# Binder variants against a P-II family nitrogen regulator

The target is the P-II family nitrogen regulator from Candidatus Stercoripulliclostridium.

Target sequence: MESACYSMILAIVRHGYADTVMNAARKEGARGGTVLNARGTGGADVSKFLGVTIEPEREIILILARSDLRKAILEAIYEAAGLHTEGNGLAVSLPVEDVIGLSGRVPPAPNPES

Starting minibinder: SPRPVVLEVRGERIEKTETGYDLYLTVDILKYGNVILSVTADGLHFDSKEEAENFAKLLKRALQVVVEVLN

Modelled complex:
């Protein structure tokens, strides 16, 4: 598993964090990524008459990175998006045997200069 | 024990365009039958059908890892 040259990292974060996550990942050597929209209700609890619904929008960030950088990138993402806090999201990784159609053909990360 | 978190593919199609292929994919993650996350690729462009298919497979694999972590 660790012998694969590349890993795909998927992060689920709160809306508005995609740029912050991409900047943190790039500082640790990530090449690029794709941002997808997601919607989540995350067990929101409406406790008052007016109710406050937890923001349902999420962003999915897909990052292709060298496998030997995987742990550093994951740690940077967790810090940047506050993923140690329950309910903020999570990030996972999986090995990619080949970079067929993913490393150079995934749309650029948003805000590559931040 | 039951599997509280599951993944369901709601829709998946690849549409040929003048310049390539667009992926439309909706994947839901449910907990006890309630959608807790809905992920959408809405016309994500690829140069080839194989690339779109490979991306769809990889996205579903990654979301399945998320499901396993949540169980």

All structures and binding effects described here are computational predictions, not laboratory measurements.

## The paired strand and its neighbours

Variant 1 makes the replacement Ser38Glu in the binder's third strand and is predicted to be beneficial. Both residues pair backbone to backbone with target Arg39, but glutamate adds a salt bridge to that arginine. This plausibly outweighs the loss of packing and a salt bridge between binder Asp47 and target Arg105. The variant becomes the incumbent, the design on which the next replacements are made.

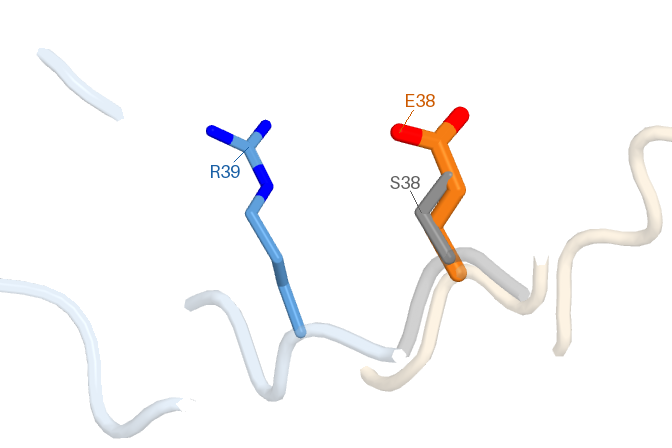
Ser38Glu beside target Arg39, with the old side chain gray, the new one orange and target residues blue. Here and below, any dashes link polar atoms that lie close in one sampled model; the discussion ignores those that don't recur across predictions.

Variant 2 combines Val39Lys, Arg61Ile and Ala62Leu, and ranks far worse. In the incumbent, strand residue Val39 rests against target Ile60. On the binder's helix, Arg61 contacts target Leu94 and hydrogen-bonds to the Pro95 backbone, while Ala62 meets target Leu10. The variant cannot be placed reliably, so a buried charge, a lost hydrogen bond and crowding are only possible causes.

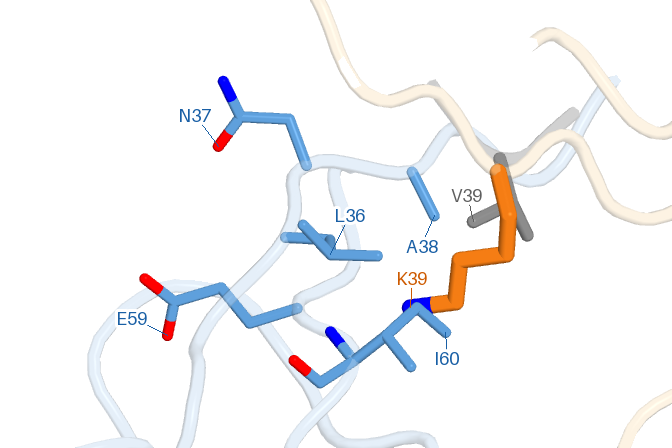
Val39Lys overlaid on the incumbent's pose, near target Leu36, Ala38 and Ile60.

With Val39Asp, His45Glu and Phe55Met, variant 3 is much less likely to bind, by the model. Its pose is uncertain. Aspartate would bring charge against target Ile60, and methionine would remove an aromatic ring from target Leu62 and Leu102. Binder His45 only grazes target Arg105, so the two nonpolar sites seem the likelier trouble.

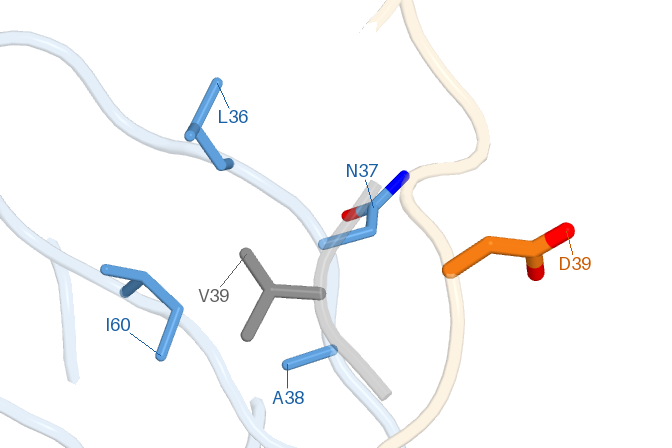
Val39Asp superimposed on the incumbent's pose, with target Leu36, Asn37, Ala38 and Ile60.

Variant 4 carries Leu37Val alone, and the modelled interface deteriorates sharply. Leucine on the third strand reaches target Ile12. Valine meets target Leu50 instead, and binder Ile36 picks up target Val46. The shorter side chain apparently cannot reach the target's sheet, and the new contacts do not compensate.

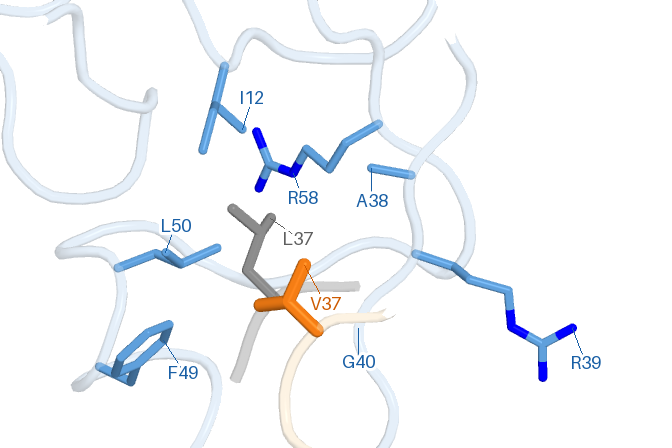
Leu37Val among target Ile12, Ala38, Leu50 and Arg58.

Glu38Leu, variant 5, is expected to hurt greatly. The backbone pairing with target Arg39 survives, but the salt bridge disappears, and binder Leu70 loses target Leu90. Since glutamate outranks both serine and leucine here, its negative charge is probably what counts.

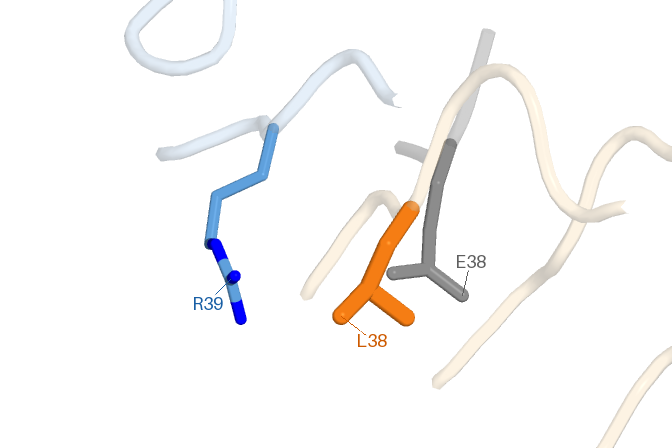
Glu38Leu next to target Arg39.

Variant 6, Leu44Pro, ranks worse. Leucine, farther along the third strand, lies against target Thr34, whereas proline keeps no consistent contact. Proline also lacks a backbone NH and may distort the strand.

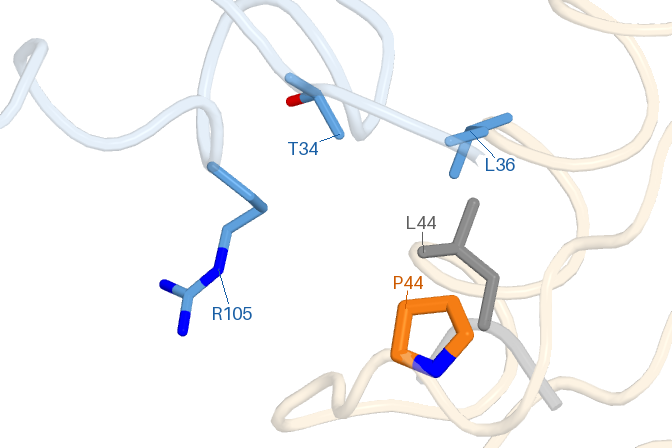
Leu44Pro with target Thr34, Leu36 and Arg105.

## The helix face and adjoining strands

Variant 7 brings Glu50Leu, Val66Phe and Leu70Ile to the helix and is predicted to be strongly deleterious. Binder Val66 fits among target Ile12, Leu90 and Val92; phenylalanine keeps only the first two. At position 70, isoleucine merely brushes target Leu90, where leucine packs properly. Position 50 stays marginal to target Ile100, and binder Leu37 gains target Ala38. A poorer fit at the helix's end is plausible, though no replacement is isolated.

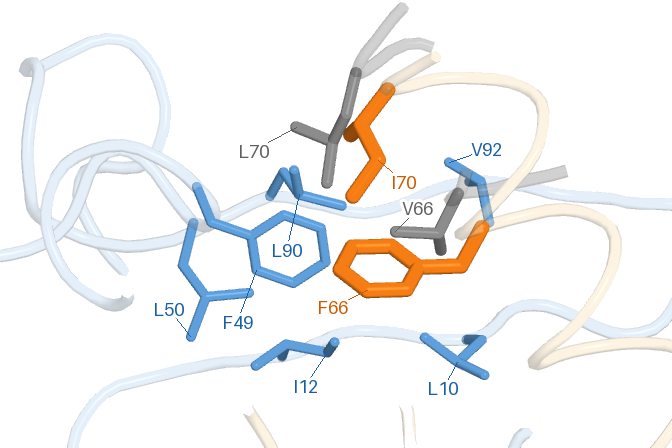
Val66Phe and Leu70Ile facing target Ile12, Leu90 and Val92.

Variant 8 brings Thr26Ile, His45Asn and Leu58Asn, and the modelled interface improves. Position 26, on the second strand, has no stable target contact in either form. Asn45 makes a backbone hydrogen bond with target Arg105, which histidine hardly reaches. On the helix, Asn58 retains target Met8 and trades Val96 for Leu102.

Elsewhere, binder Val35 pairs with the backbone of target Gly42, and binder Phe46 and Asn54 gain target Gly101 and Ile100, respectively, although Leu70 leaves target Leu90. Closer engagement of the target's C-terminal loop may explain the gain, but the credit cannot be divided. All three replacements join Glu38 in the new incumbent.

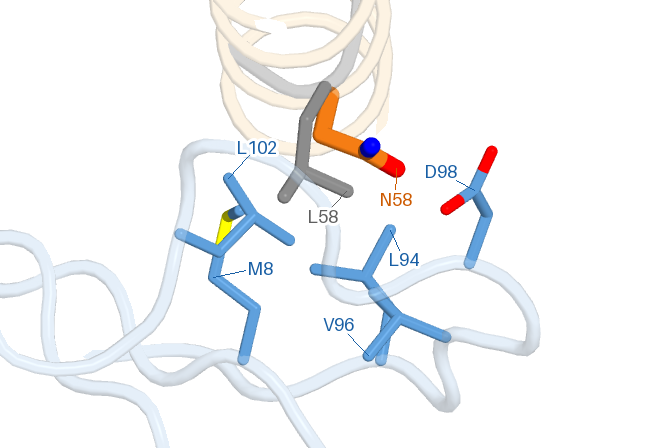
Leu58Asn amid target Met8, Val96 and Leu102.

## The second strand and the rim

Lys31Phe makes variant 9 much less likely to bind, by the model. The second-strand lysine has no lasting target contact, while phenylalanine finds target Val46 and Phe49, and binder Ile36 and Leu70 gain target Leu50. However, binder Val35, Phe46 and Glu50 lose their respective contacts with target Gly42, Gly101 and Ile100. The new hydrophobic cluster seems to come at the expense of more useful interactions.

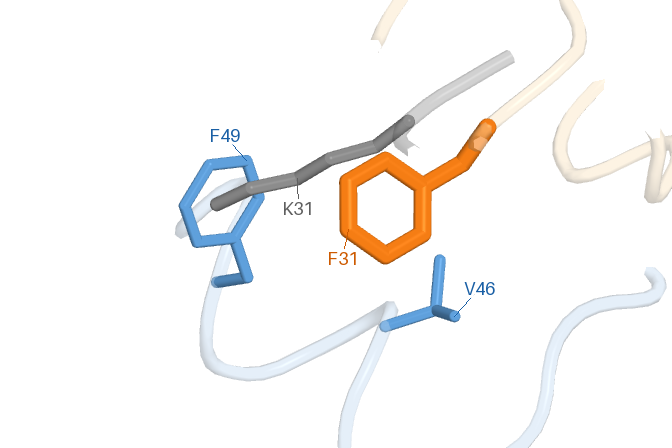
Lys31Phe beside target Val46 and Phe49.

Variant 10 joins Lys31Phe to Thr40Asp and Ala62Gly and ranks far worse. No dependable pose emerges. In the incumbent, Thr40 pairs with the backbone of target Asn37, and Ala62 touches target Leu10. Aspartate generally suits strands poorly and glycine loosens helices, but Lys31Phe is already costly alone, so their share is unknown.

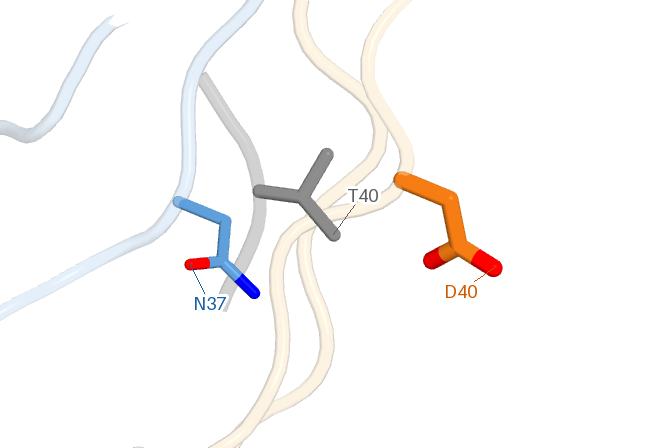
Thr40Asp laid onto the incumbent's pose, opposite target Asn37.

Variant 11, the loop replacement Asp47Lys, is expected to hurt substantially. Neither side chain holds a steady target contact, yet binder Phe46 loses target Gly101, and binder Glu51 loses both Ile100 and Gly101. The effect looks indirect, perhaps from placing positive charge near target Arg105.

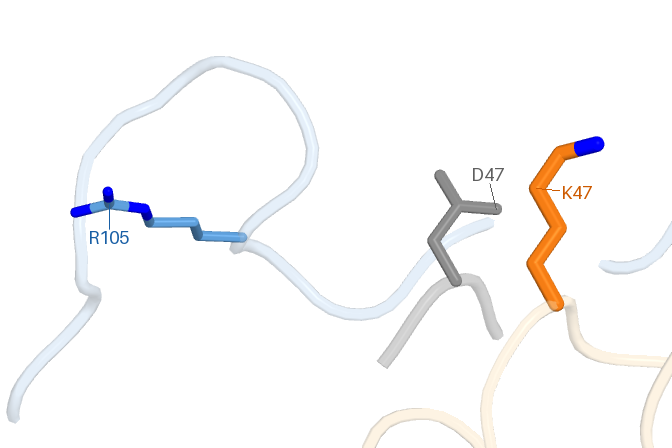
Asp47Lys and target Arg105.

Lys31Phe, Tyr32Arg and Leu44Pro together, variant 12, are predicted to be highly deleterious. The model cannot settle on a placement. Of the original residues, only Leu44 consistently touches the target, at Thr34. Two of these replacements rank worse individually, so nothing separate can be learned about Tyr32Arg in the loop.

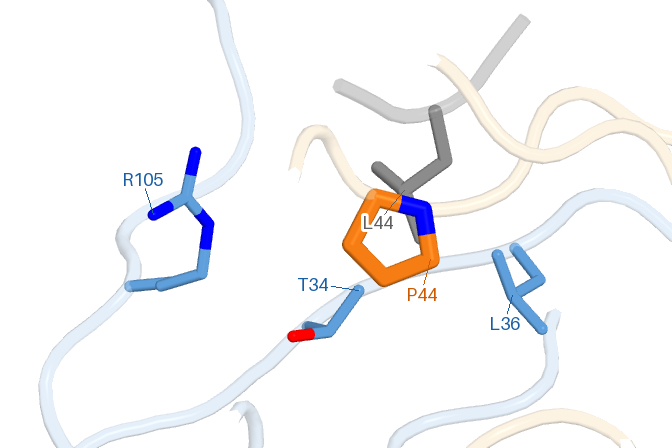
Leu44Pro mapped onto the incumbent's pose, near target Thr34, Leu36 and Arg105.

## The target's sheet and C-terminal loop

Variant 13 groups Thr40Asp, Leu44Pro and Ala62Gly, and ranks far below the incumbent. It too lacks a trustworthy pose. The replaced residues contact target Asn37, Thr34 and Leu10, respectively, so strand pairing and helix packing may suffer together.

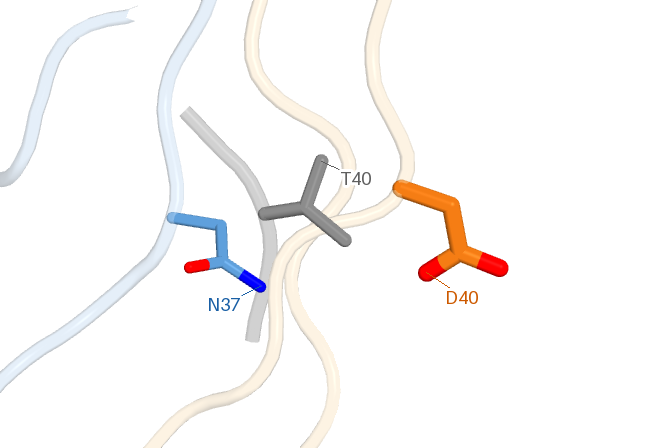
Thr40Asp overlaid on the incumbent's pose beside target Asn37.

In variant 14, with Leu44Gln, Leu63Phe and Val65Tyr, the modelled interface deteriorates markedly. Gln44 only skims target Thr34 and Leu36, giving up leucine's packing. On the helix, Phe63 keeps target Leu10 and adds Ile12 and Ile60, while position 65 shifts from target Val92 to Leu94. Binder Val66 also loses Val92, and Val35 loses its hydrogen bond to target Gly42. The larger rings may disturb how the helix sits, although glutamine could contribute too.

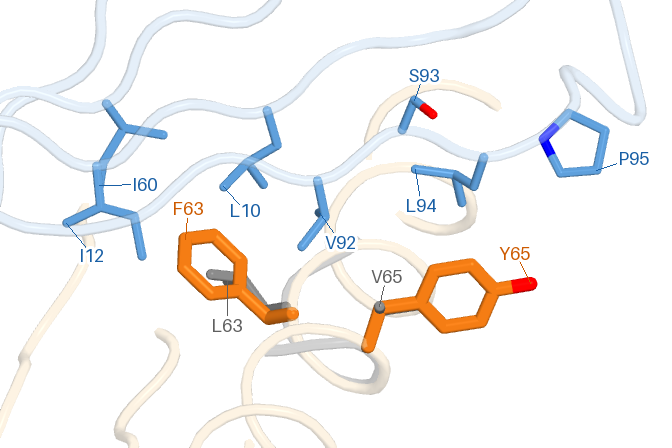
Leu63Phe and Val65Tyr with target Leu10, Ile12, Ile60, Val92 and Leu94.

Variant 15 contains Asn34Asp, Asn45Arg and Asp47Leu, a set expected to hurt considerably. Positions 34 and 47 have no persistent target contact before or after. Arg45 forfeits asparagine's hydrogen bond with target Arg105, and binder Glu50 and Asn54 lose target Ile100. Repulsion between the arginines is one possible cause; another is the removal of Asp47, shared with variant 11.

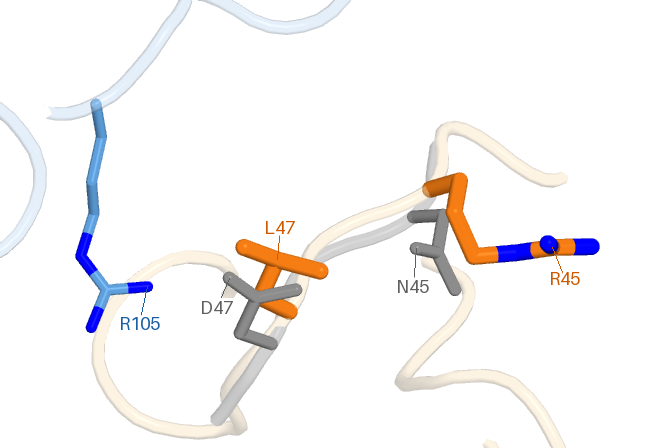
Asn45Arg and Asp47Leu near target Arg105.

Variant 16, with Phe46Tyr, Glu51Ala and Val66Ile, ranks much worse. Binder Phe46 lies against target Gly101 and Arg105, but tyrosine holds neither. Binder Glu51 covers target Ile100 and Gly101, whereas alanine scarcely reaches Ile100. Ile66 keeps valine's partners and adds target Leu10, while binder Val35 and Asn58 lose target Gly42 and Leu102, respectively. The lost loop contacts probably outweigh the extra packing on the sheet.

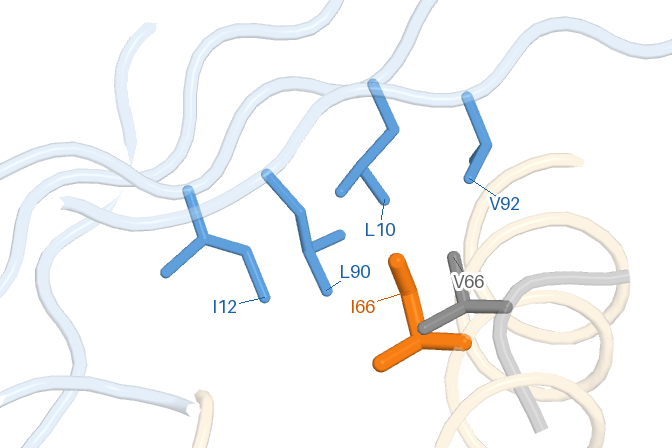
Val66Ile among target Leu10, Ile12, Leu90 and Val92.

## The whole interface

The best design is variant 8, carrying Thr26Ile, Ser38Glu, His45Asn and Leu58Asn. It ranks better than the start, and its interface is predicted with confidence.

Final sequence: SPRPVVLEVRGERIEKTETGYDLYLIVDILKYGNVILEVTADGLNFDSKEEAENFAKNLKRALQVVVEVLN

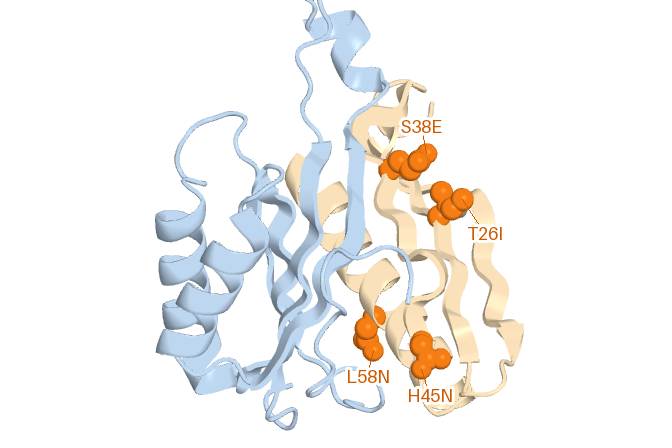
The final complex, with the target pale blue, the binder pale orange and side chains that differ from the start as orange spheres.

The predictions favor a binder strand whose Val35, Glu38 and Thr40 pair with the backbones of target Gly42, Arg39 and Asn37. Single replacements support glutamate at binder position 38 and leucine at 37 and 44.

They also favor a nonpolar face on the target's sheet: binder Val39, Phe55 and Leu59 around target Leu36, Ile60 and Leu62; binder Ala62 and Leu63 on target Leu10; and compact valines at 65 and 66 by target Val92. Along the target's C-terminal stretch, from Leu94 to Arg105, the preferred binder offers aromatic Phe46 among polar Asn45, Glu51, Asn54, Asn58 and Arg61. These preferences rest on contacts and combined replacements, so each is less certain.

The predictions disfavor phenylalanine at binder position 31, proline at 44 and lysine in place of Asp47. More tentatively, they argue against charge at 39, aspartate at 40 and aromatic bulk at 63, 65 or 66. New hydrophobic contacts are not expected to help when the backbone pairing with target Gly42 or the hold on the C-terminal loop is lost in exchange.